Heavy-chain mutations in an antibody Fv designed against a YCII-related protein

A glutamate on a helix was the most distinctive residue of the site, meeting the starting antibody through a salt bridge, a hydrogen bond and side-chain packing at once. It belonged to the target, a YCII-related domain-containing protein from Actinomycetes, whose site extended from this helix onto neighbouring strands.

The target sequence was: MKYLLTINMHQGLWDGLSEEEHNSVYAAHERFLAATTESGEFICTKAFDSPAASHTVRIREDATEVATGLASDSETFLCGYYLVECASIDRAIELAALVPEARHTAVEVRPIIHEQGKE

The starting Fv was: VH: EVQLLESGGGLVQPGGSLRLSCAASGFTRDLLGAAWVRQAPGKGLEWVSRIYTDADLSHYADSVKGRFTISRDNSKNTLYLQMNSLRAEDTAVYYCAGLDRKLQKIFAFAPMDFFSHWGQGTLVTVSS VL: DIQMTQSPSSLSASVGDRVTITCRASQSIYSLLAWYQQKPGKAPKLLIYKASTLHTGVPSRFSGSGSGTEFSLTISGLQPDDFATYYCQQANQVPPTFGQGTKVEIK

This is the structural model for those sequences.
Amino acid sequence: MKYLLTINMHQGLWDGLSEEEHNSVYAAHERFLAATTESGEFICTKAFDSPAASHTVRIREDATEVATGLASDSETFLCGYYLVECASIDRAIELAALVPEARHTAVEVRPIIHEQGKE
Amino acid sequence: EVQLLESGGGLVQPGGSLRLSCAASGFTRDLLGAAWVRQAPGKGLEWVSRIYTDADLSHYADSVKGRFTISRDNSKNTLYLQMNSLRAEDTAVYYCAGLDRKLQKIFAFAPMDFFSHWGQGTLVTVSS
Amino acid sequence: DIQMTQSPSSLSASVGDRVTITCRASQSIYSLLAWYQQKPGKAPKLLIYKASTLHTGVPSRFSGSGSGTEFSLTISGLQPDDFATYYCQQANQVPPTFGQGTKVEIK
């Protein structure tokens, strides 16, 4: 079964972390990657650029509207994800708990029910 | 500013062992980690190994896995490369390189290997 | 592993010239590219990281551009201190890998 582990961040929170706390986040991600690669559960990861580099596109009255930023005004935002394949949702939750943003913000476990593409 | 100084190079026979040291001085808290990068005579640059300051995590090039071990002694601000089972193709200048945490200003799941600080290198020659 | 290919392998230029060195990645590395300068008998020196960001203390005549798989380093108004070998390096994946180098020689 495949699960998307969504990683959420708050810009003020990230900027407020000490250098030691930033290093701990990097190290935890690298440990997660190493462990899940060894177990064969890791599929891929993506890290997104900042919200300010994003664009939101809407069609209203047959006109294309493009705004800088994300569609939501939420203070937390999706900053990246892991895609994993593991035996159960219980295992996916165990993996999510190893992702450091579970301590600072949150990690969502999203079960995959349909997939198409080159992956 | 961080300064890096390698030592321990020399002439060694094939199958021999050698340990390189890299002494770090200055604002060493600016470093996220350190690496070894080598350059064979007249050739380009080849990354060898990396270690981080606060994790028991190291990576190796396939060409050296099982033969080389990177380590550090935080009390001495010193990085080591233990090289065993040396081969002629390991002949190179070995550079110690530092990863400045200030170059890591984005949301990332792993640090970016931008080598901001370099020592002057130490020559290892593997020959009978 | 991501292969990095530089072009040309060498070039000859005069002081004051504008030179451009290109670097191609075997797969997308986004903007995670660095450029290094190396003079004979010396350690490499970081010039540019994140494809286009000048490292501290690097003269503004150096500039980098590109994203994805195609990148370039440009030296505008070549100086005597710039005759060296230049390397690109990807930082997207372990192992970080270098291009084979481009030697810039005095004409």

All structures and outcomes described here were computed predictions of binding, and none was measured. Residues were numbered sequentially along each chain, without an antibody numbering scheme. At the outset, heavy-chain Arg50, Tyr52 and Leu57 in CDR-H2 surrounded that glutamate, target Glu30, while heavy-chain Phe107 and Phe109 in CDR-H3 reached the strands. Each design added one mutation to the best design so far.

(1) The first design changed heavy-chain Arg101 to Tyr in CDR-H3, where the arginine had rested against target Glu19 and hydrogen-bonded to Asn23. It scored level with the starting design, which was retained. The tyrosine lay against target Glu19 and His22, so new ring packing may have offset the lost hydrogen bond.

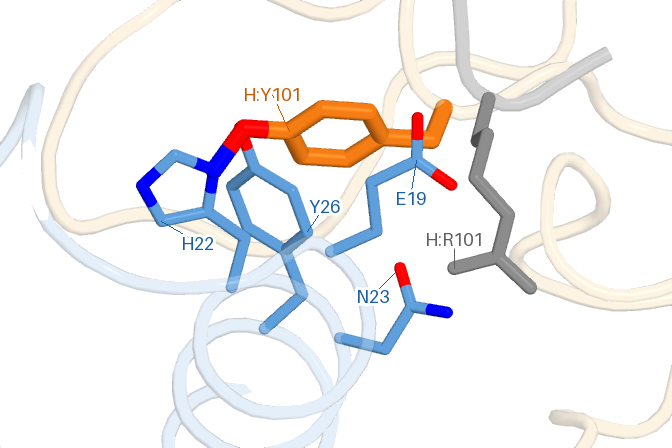
Heavy-chain Arg101 to Tyr, with the old side chain in gray, the new one in orange, and target Glu19, His22, Asn23 and Tyr26 in blue. Only one of the repeated predictions is pictured each time, with dashes for its possible hydrogen bonds; the text counts only contacts that most of the models share.

(2) Heavy-chain Phe107 to Pro removed a CDR-H3 ring that had contacted target Met9, Gln11, Trp14 and Phe77. The design scored about the same as the start and was set aside. Proline reached only target Trp14, and heavy-chain Gln104 left target Tyr26. The contacts did not explain why these losses were tolerated.

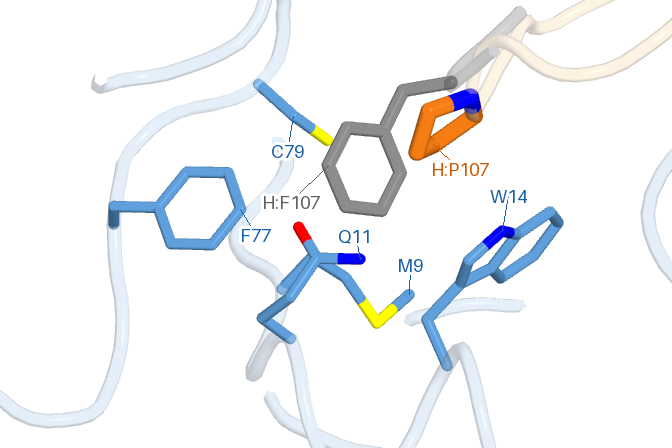
Heavy-chain Phe107 to Pro, beside target Met9, Gln11, Trp14 and Phe77.

(3) Heavy-chain Phe109 to Trp enlarged the CDR-H3 residue lying among target Ile7, His29, Thr45, Lys46, Ala47 and Gly80. Scoring on a par with the start, it was not kept. The indole exchanged target Thr45 for Cys79, suggesting that this surface could accommodate more bulk without rewarding it.

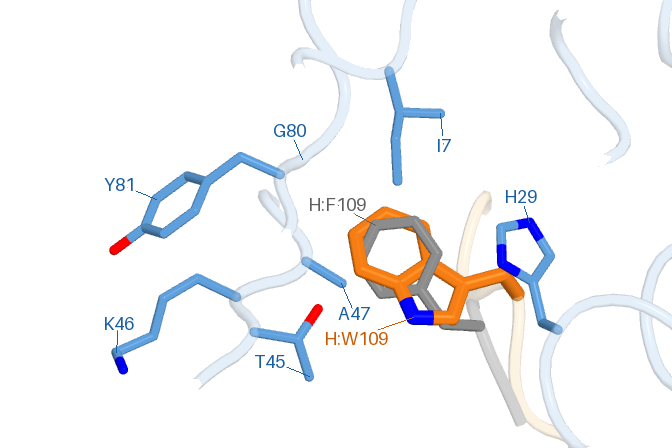
Heavy-chain Phe109 to Trp, among target Ile7, His29, Thr45, Lys46, Ala47 and Gly80.

(4) Heavy-chain Arg101 to Thr shortened the side chain that had engaged target Glu19 and Asn23. This design also scored level, leaving the start in place. Threonine touched target Asn23 without a hydrogen bond, while heavy-chain Lys102 settled against target Glu19, perhaps compensating for the arginine.

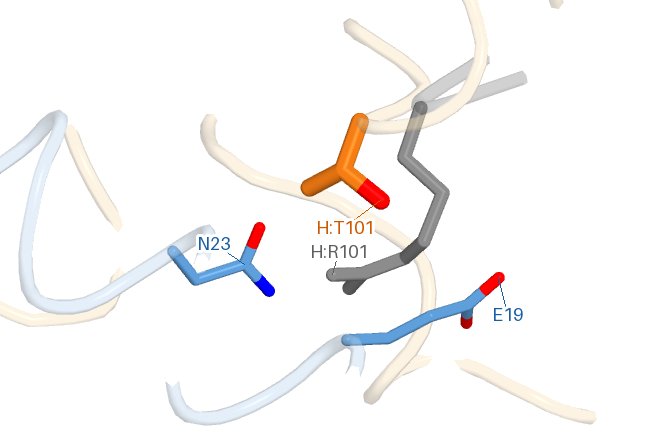
Heavy-chain Arg101 to Thr, with target Glu19 and Asn23.

(5) Heavy-chain Ala110 to Phe replaced a CDR-H3 methyl group that had only grazed target Tyr26 and Glu30. The design scored above the start and became the best design so far. The ring lay against target His29, Glu30 and Leu33, probably burying helix surface that alanine had left uncovered. Nearby, heavy-chain Phe109 traded target Lys46 for Cys79, and heavy-chain Gln104 lost contact with target Tyr26.

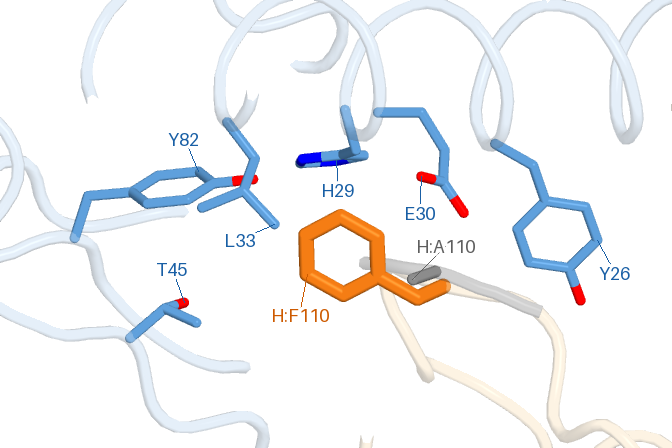
Heavy-chain Ala110 to Phe, near target Tyr26, His29, Glu30 and Leu33.

(6) In CDR-H1, heavy-chain Leu32 to Met altered a residue that had leaned on target Asn23 and Tyr26. It scored alongside the best design so far and was dropped. Methionine kept only target Tyr26, whose ring seemed to accept either nonpolar partner.

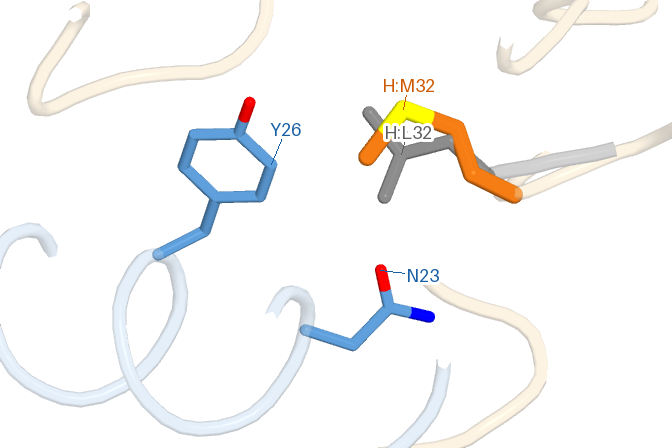
Heavy-chain Leu32 to Met, with target Asn23 and Tyr26.

(7) Heavy-chain Arg29 to Gln, also in CDR-H1, neutralized a side chain in marginal contact with target Glu19. The design scored essentially level, and the arginine stayed. Glutamine was equally peripheral, so the charge probably contributed little in this background.

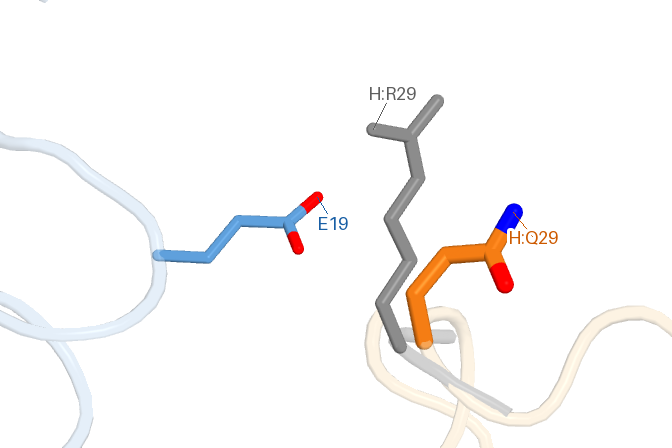
Heavy-chain Arg29 to Gln, beside target Glu19.

(8) Heavy-chain Phe110 to Glu put a carboxylate in place of the ring covering target His29, Glu30 and Leu33. It scored far below the best design so far and was discarded. No reliable arrangement of the complex was predicted, so new contacts could not be assigned. Repulsion from target Glu30 and the cost of burying a charge near Leu33 were plausible causes.

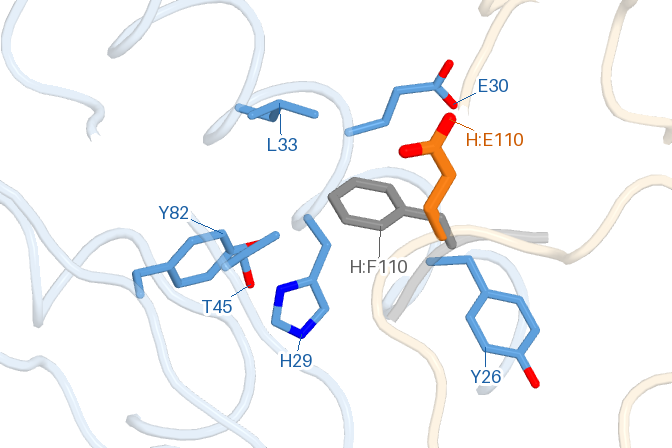
Heavy-chain Phe110 to Glu, with target His29, Glu30 and Leu33.

(9) Heavy-chain Pro111 to His changed a CDR-H3 residue resting on target Tyr26. The two designs scored much alike, and proline was retained. Histidine met the same tyrosine, its flat ring apparently serving as an adequate substitute.

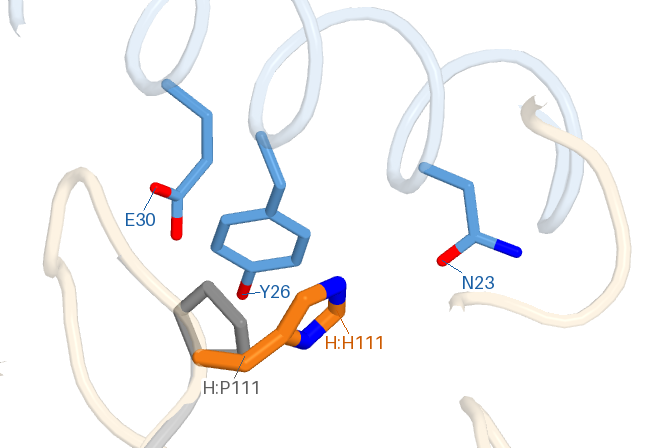
Heavy-chain Pro111 to His, near target Asn23, Tyr26 and Glu30.

(10) Heavy-chain Phe110 to Ile substituted a branched aliphatic group for the ring against target His29, Glu30 and Leu33. This scored level with the best design so far and did not displace it. Isoleucine merely brushed target Tyr26, His29 and Thr45, and heavy-chain Phe107 lost target Met9. These sparser contacts did not account for the result, although retained hydrophobicity may have mattered.

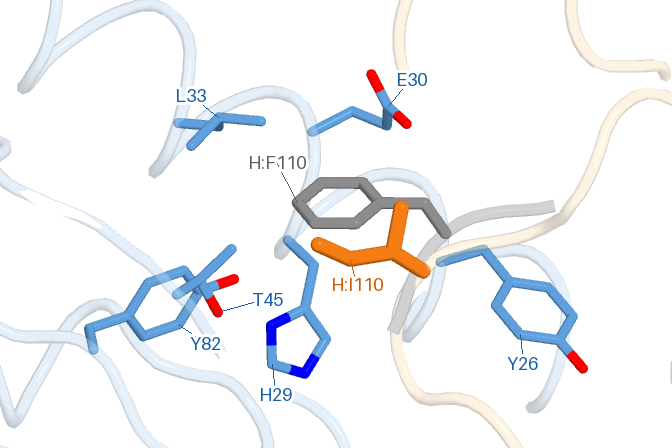
Heavy-chain Phe110 to Ile, among target Tyr26, His29, Glu30, Leu33 and Thr45.

(11) Heavy-chain Ile106 to Pro affected a CDR-H3 residue that had scarcely reached target Trp14. The design scored above the best design so far, and Pro106 was carried forward with Phe110. Proline's contact with target Trp14 was just as slight, leaving the gain unexplained by contacts. Its restricted backbone may have steadied the loop in a suitable shape.

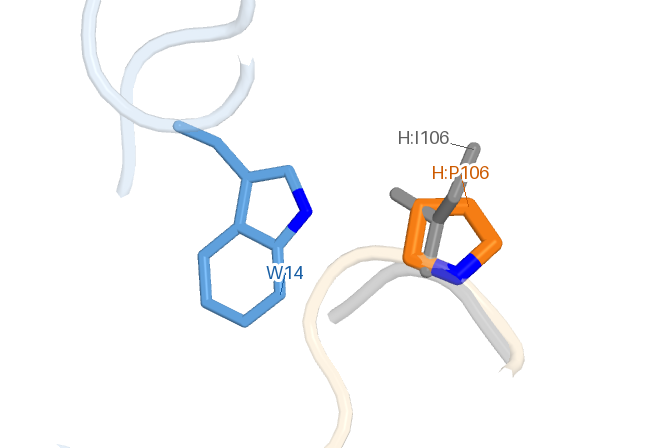
Heavy-chain Ile106 to Pro, beside target Trp14.

(12) Heavy-chain Phe109 to Leu reduced a side chain that by then touched target Ile7, His29, Ala47, Cys79 and Gly80. Having scored above the best design so far, it was adopted. Leucine kept target Ile7, His29 and Ala47, while heavy-chain Leu57 gained target Arg31. As tryptophan had brought no benefit earlier, a compact hydrophobic group perhaps let the surrounding interface settle better than an aromatic one did.

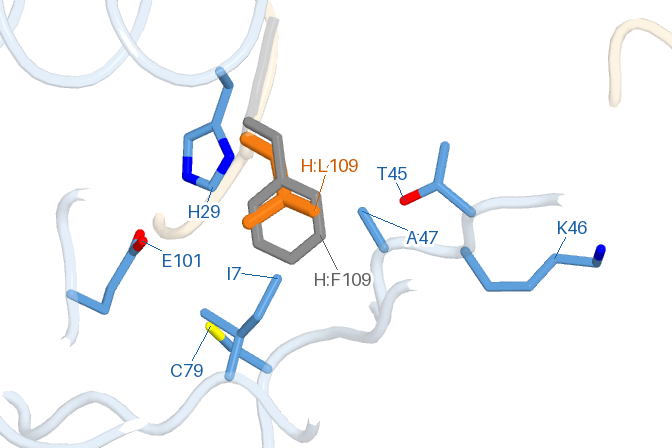
Heavy-chain Phe109 to Leu, among target Ile7, His29, Ala47 and Cys79.

(13) Heavy-chain Tyr52 to Phe removed the hydroxyl from a CDR-H2 residue that had contacted target Asn23, Tyr26, Ala27 and Glu30, hydrogen-bonding to the last. The design scored about the same, so tyrosine remained. Phenylalanine lost the bond and target Asn23 but kept the other packing. Heavy-chain Leu32 gained target Asn23 and Tyr26, and heavy-chain Phe110 gained target Thr45, which may have balanced the loss.

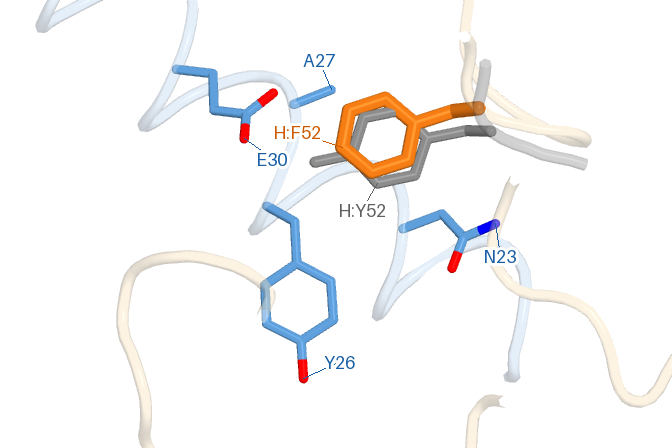
Heavy-chain Tyr52 to Phe, with target Asn23, Tyr26, Ala27 and Glu30.

(14) Heavy-chain Asp54 to Thr changed a CDR-H2 residue lying against target Glu20 and Asn23. It scored above the best design so far and was carried forward. Threonine stayed against target Glu20 and hydrogen-bonded to Asn23, and removing a negative charge beside the glutamate probably also helped. Heavy-chain Arg29 and Phe110 gained packing with target Glu19 and Thr45, respectively, although heavy-chain Arg101 lost a salt bridge to target Glu19.

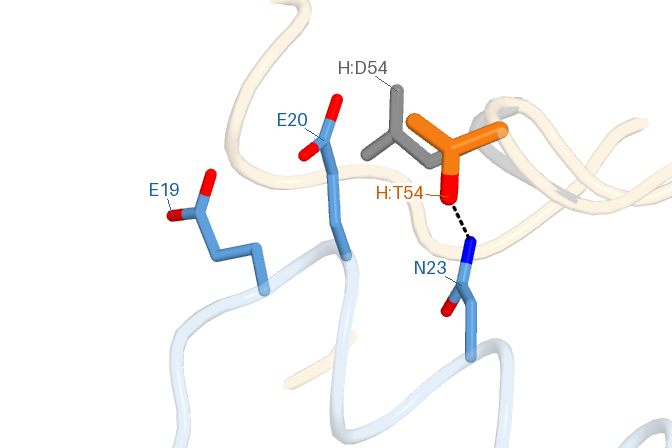
Heavy-chain Asp54 to Thr, near target Glu19, Glu20 and Asn23.

(15) Heavy-chain Phe110 to Thr replaced a ring that now spanned target His29, Glu30, Leu33, Thr45 and Tyr82. The result scored far below the best design so far, and phenylalanine was kept. Threonine reached only target His29 and Glu30, and heavy-chain Arg29 lost its packing against target Glu19. Since the similarly branched isoleucine had been tolerated earlier, lost hydrophobic bulk seemed a likelier cause than lost aromaticity.

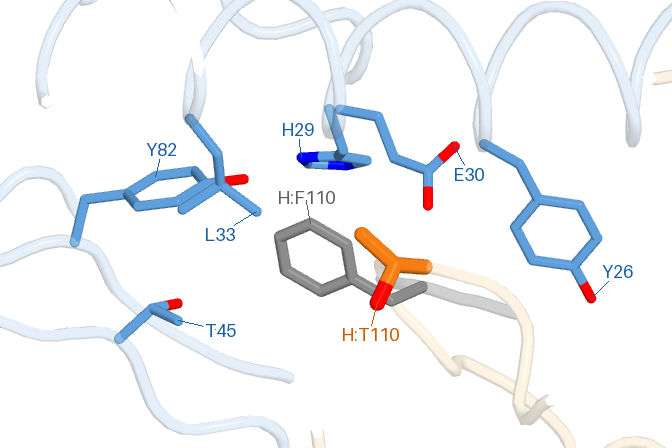
Heavy-chain Phe110 to Thr, among target His29, Glu30, Leu33, Thr45 and Tyr82.

(16) Heavy-chain Pro111 to Leu altered a residue then seated against target Tyr26 and Glu30. This design scored far below the best design so far and was rejected. Leucine retained only target Tyr26. Heavy-chain Arg101 lost its hydrogen bonds to target Asn23 and the Glu19 backbone, and heavy-chain Arg29 no longer packed against that glutamate. Histidine's earlier tolerance argued against a strict need for proline, so leucine's branched shape may have shifted the loop in this background.

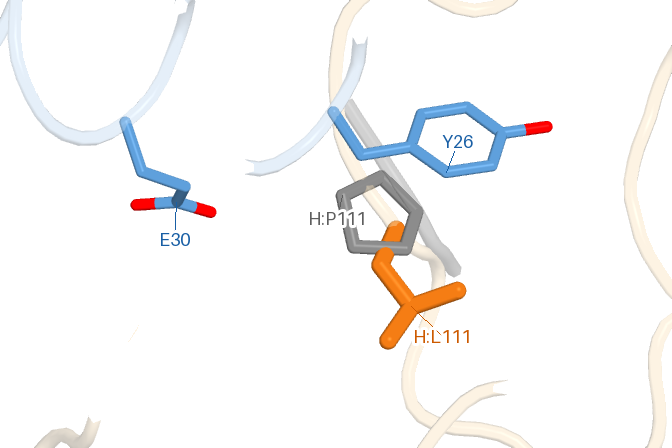
Heavy-chain Pro111 to Leu, with target Tyr26 and Glu30.

(17) Heavy-chain Tyr52 to Trp enlarged the ring that lay on target Tyr26, Ala27 and Glu30 and hydrogen-bonded to the glutamate. It scored below the best design so far and was not kept. Tryptophan preserved the bond but lost target Ala27. Heavy-chain Arg29 lost its packing and salt bridge with target Glu19, which paired instead with heavy-chain Arg101, while heavy-chain Leu32 exchanged a backbone hydrogen bond to target Asn23 for contact with Tyr26. Given that phenylalanine had been tolerated, the larger indole probably disturbed the fit along the helix.

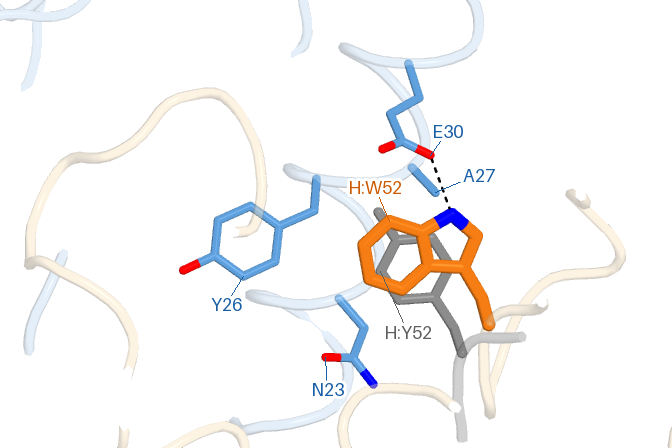
Heavy-chain Tyr52 to Trp, beside target Asn23, Tyr26, Ala27 and Glu30.

The best design overall was design 14, which combined heavy-chain Asp54 to Thr, Ile106 to Pro, Phe109 to Leu and Ala110 to Phe, and scored far above the start in predicted binding. Its sequence was: VH: EVQLLESGGGLVQPGGSLRLSCAASGFTRDLLGAAWVRQAPGKGLEWVSRIYTTADLSHYADSVKGRFTISRDNSKNTLYLQMNSLRAEDTAVYYCAGLDRKLQKPFALFPMDFFSHWGQGTLVTVSS VL: DIQMTQSPSSLSASVGDRVTITCRASQSIYSLLAWYQQKPGKAPKLLIYKASTLHTGVPSRFSGSGSGTEFSLTISGLQPDDFATYYCQQANQVPPTFGQGTKVEIK

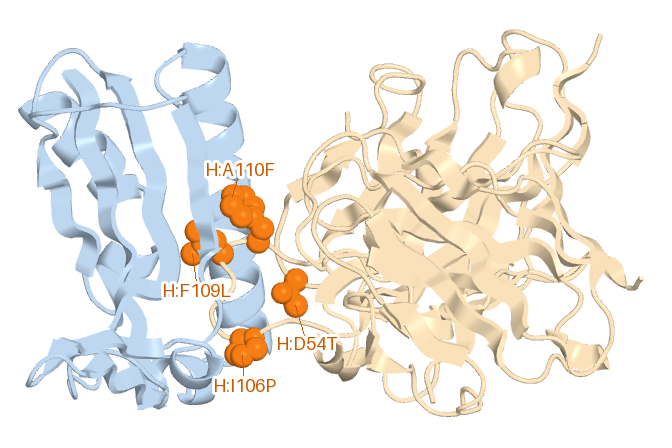
The whole final complex, with the target in pale blue, the binder in pale orange and the side chains that differ from the start as orange spheres.

Heavy-chain residues carried the confidently predicted final interface, and the light-chain sequence was unchanged. In CDR-H3, the predictions favored a sizeable hydrophobic residue at 110, where phenylalanine bridged target His29, Glu30 and Leu33 on the helix and Thr45 and Tyr82 on the strands. They also favored a compact leucine at heavy-chain 109, against target Ile7, His29 and Ala47, and proline at heavy-chain 106. Heavy-chain Pro111 covered target Tyr26, Lys105 paired with target Asp49, and Phe107 lay around target Trp14, although that phenylalanine had proved replaceable in the starting design.

Along the helix, the predictions favored a neutral hydrogen-bonding residue at heavy-chain 54, facing target Glu20 and Asn23, and a single aromatic ring at heavy-chain 52. Heavy-chain Arg50 formed a salt bridge with target Glu30, while heavy-chain Arg29 and Arg101, both replaceable in earlier designs, engaged target Glu19. The choices to avoid, by these predictions, were an acidic or small polar residue at heavy-chain 110, leucine at 111 and tryptophan at 52.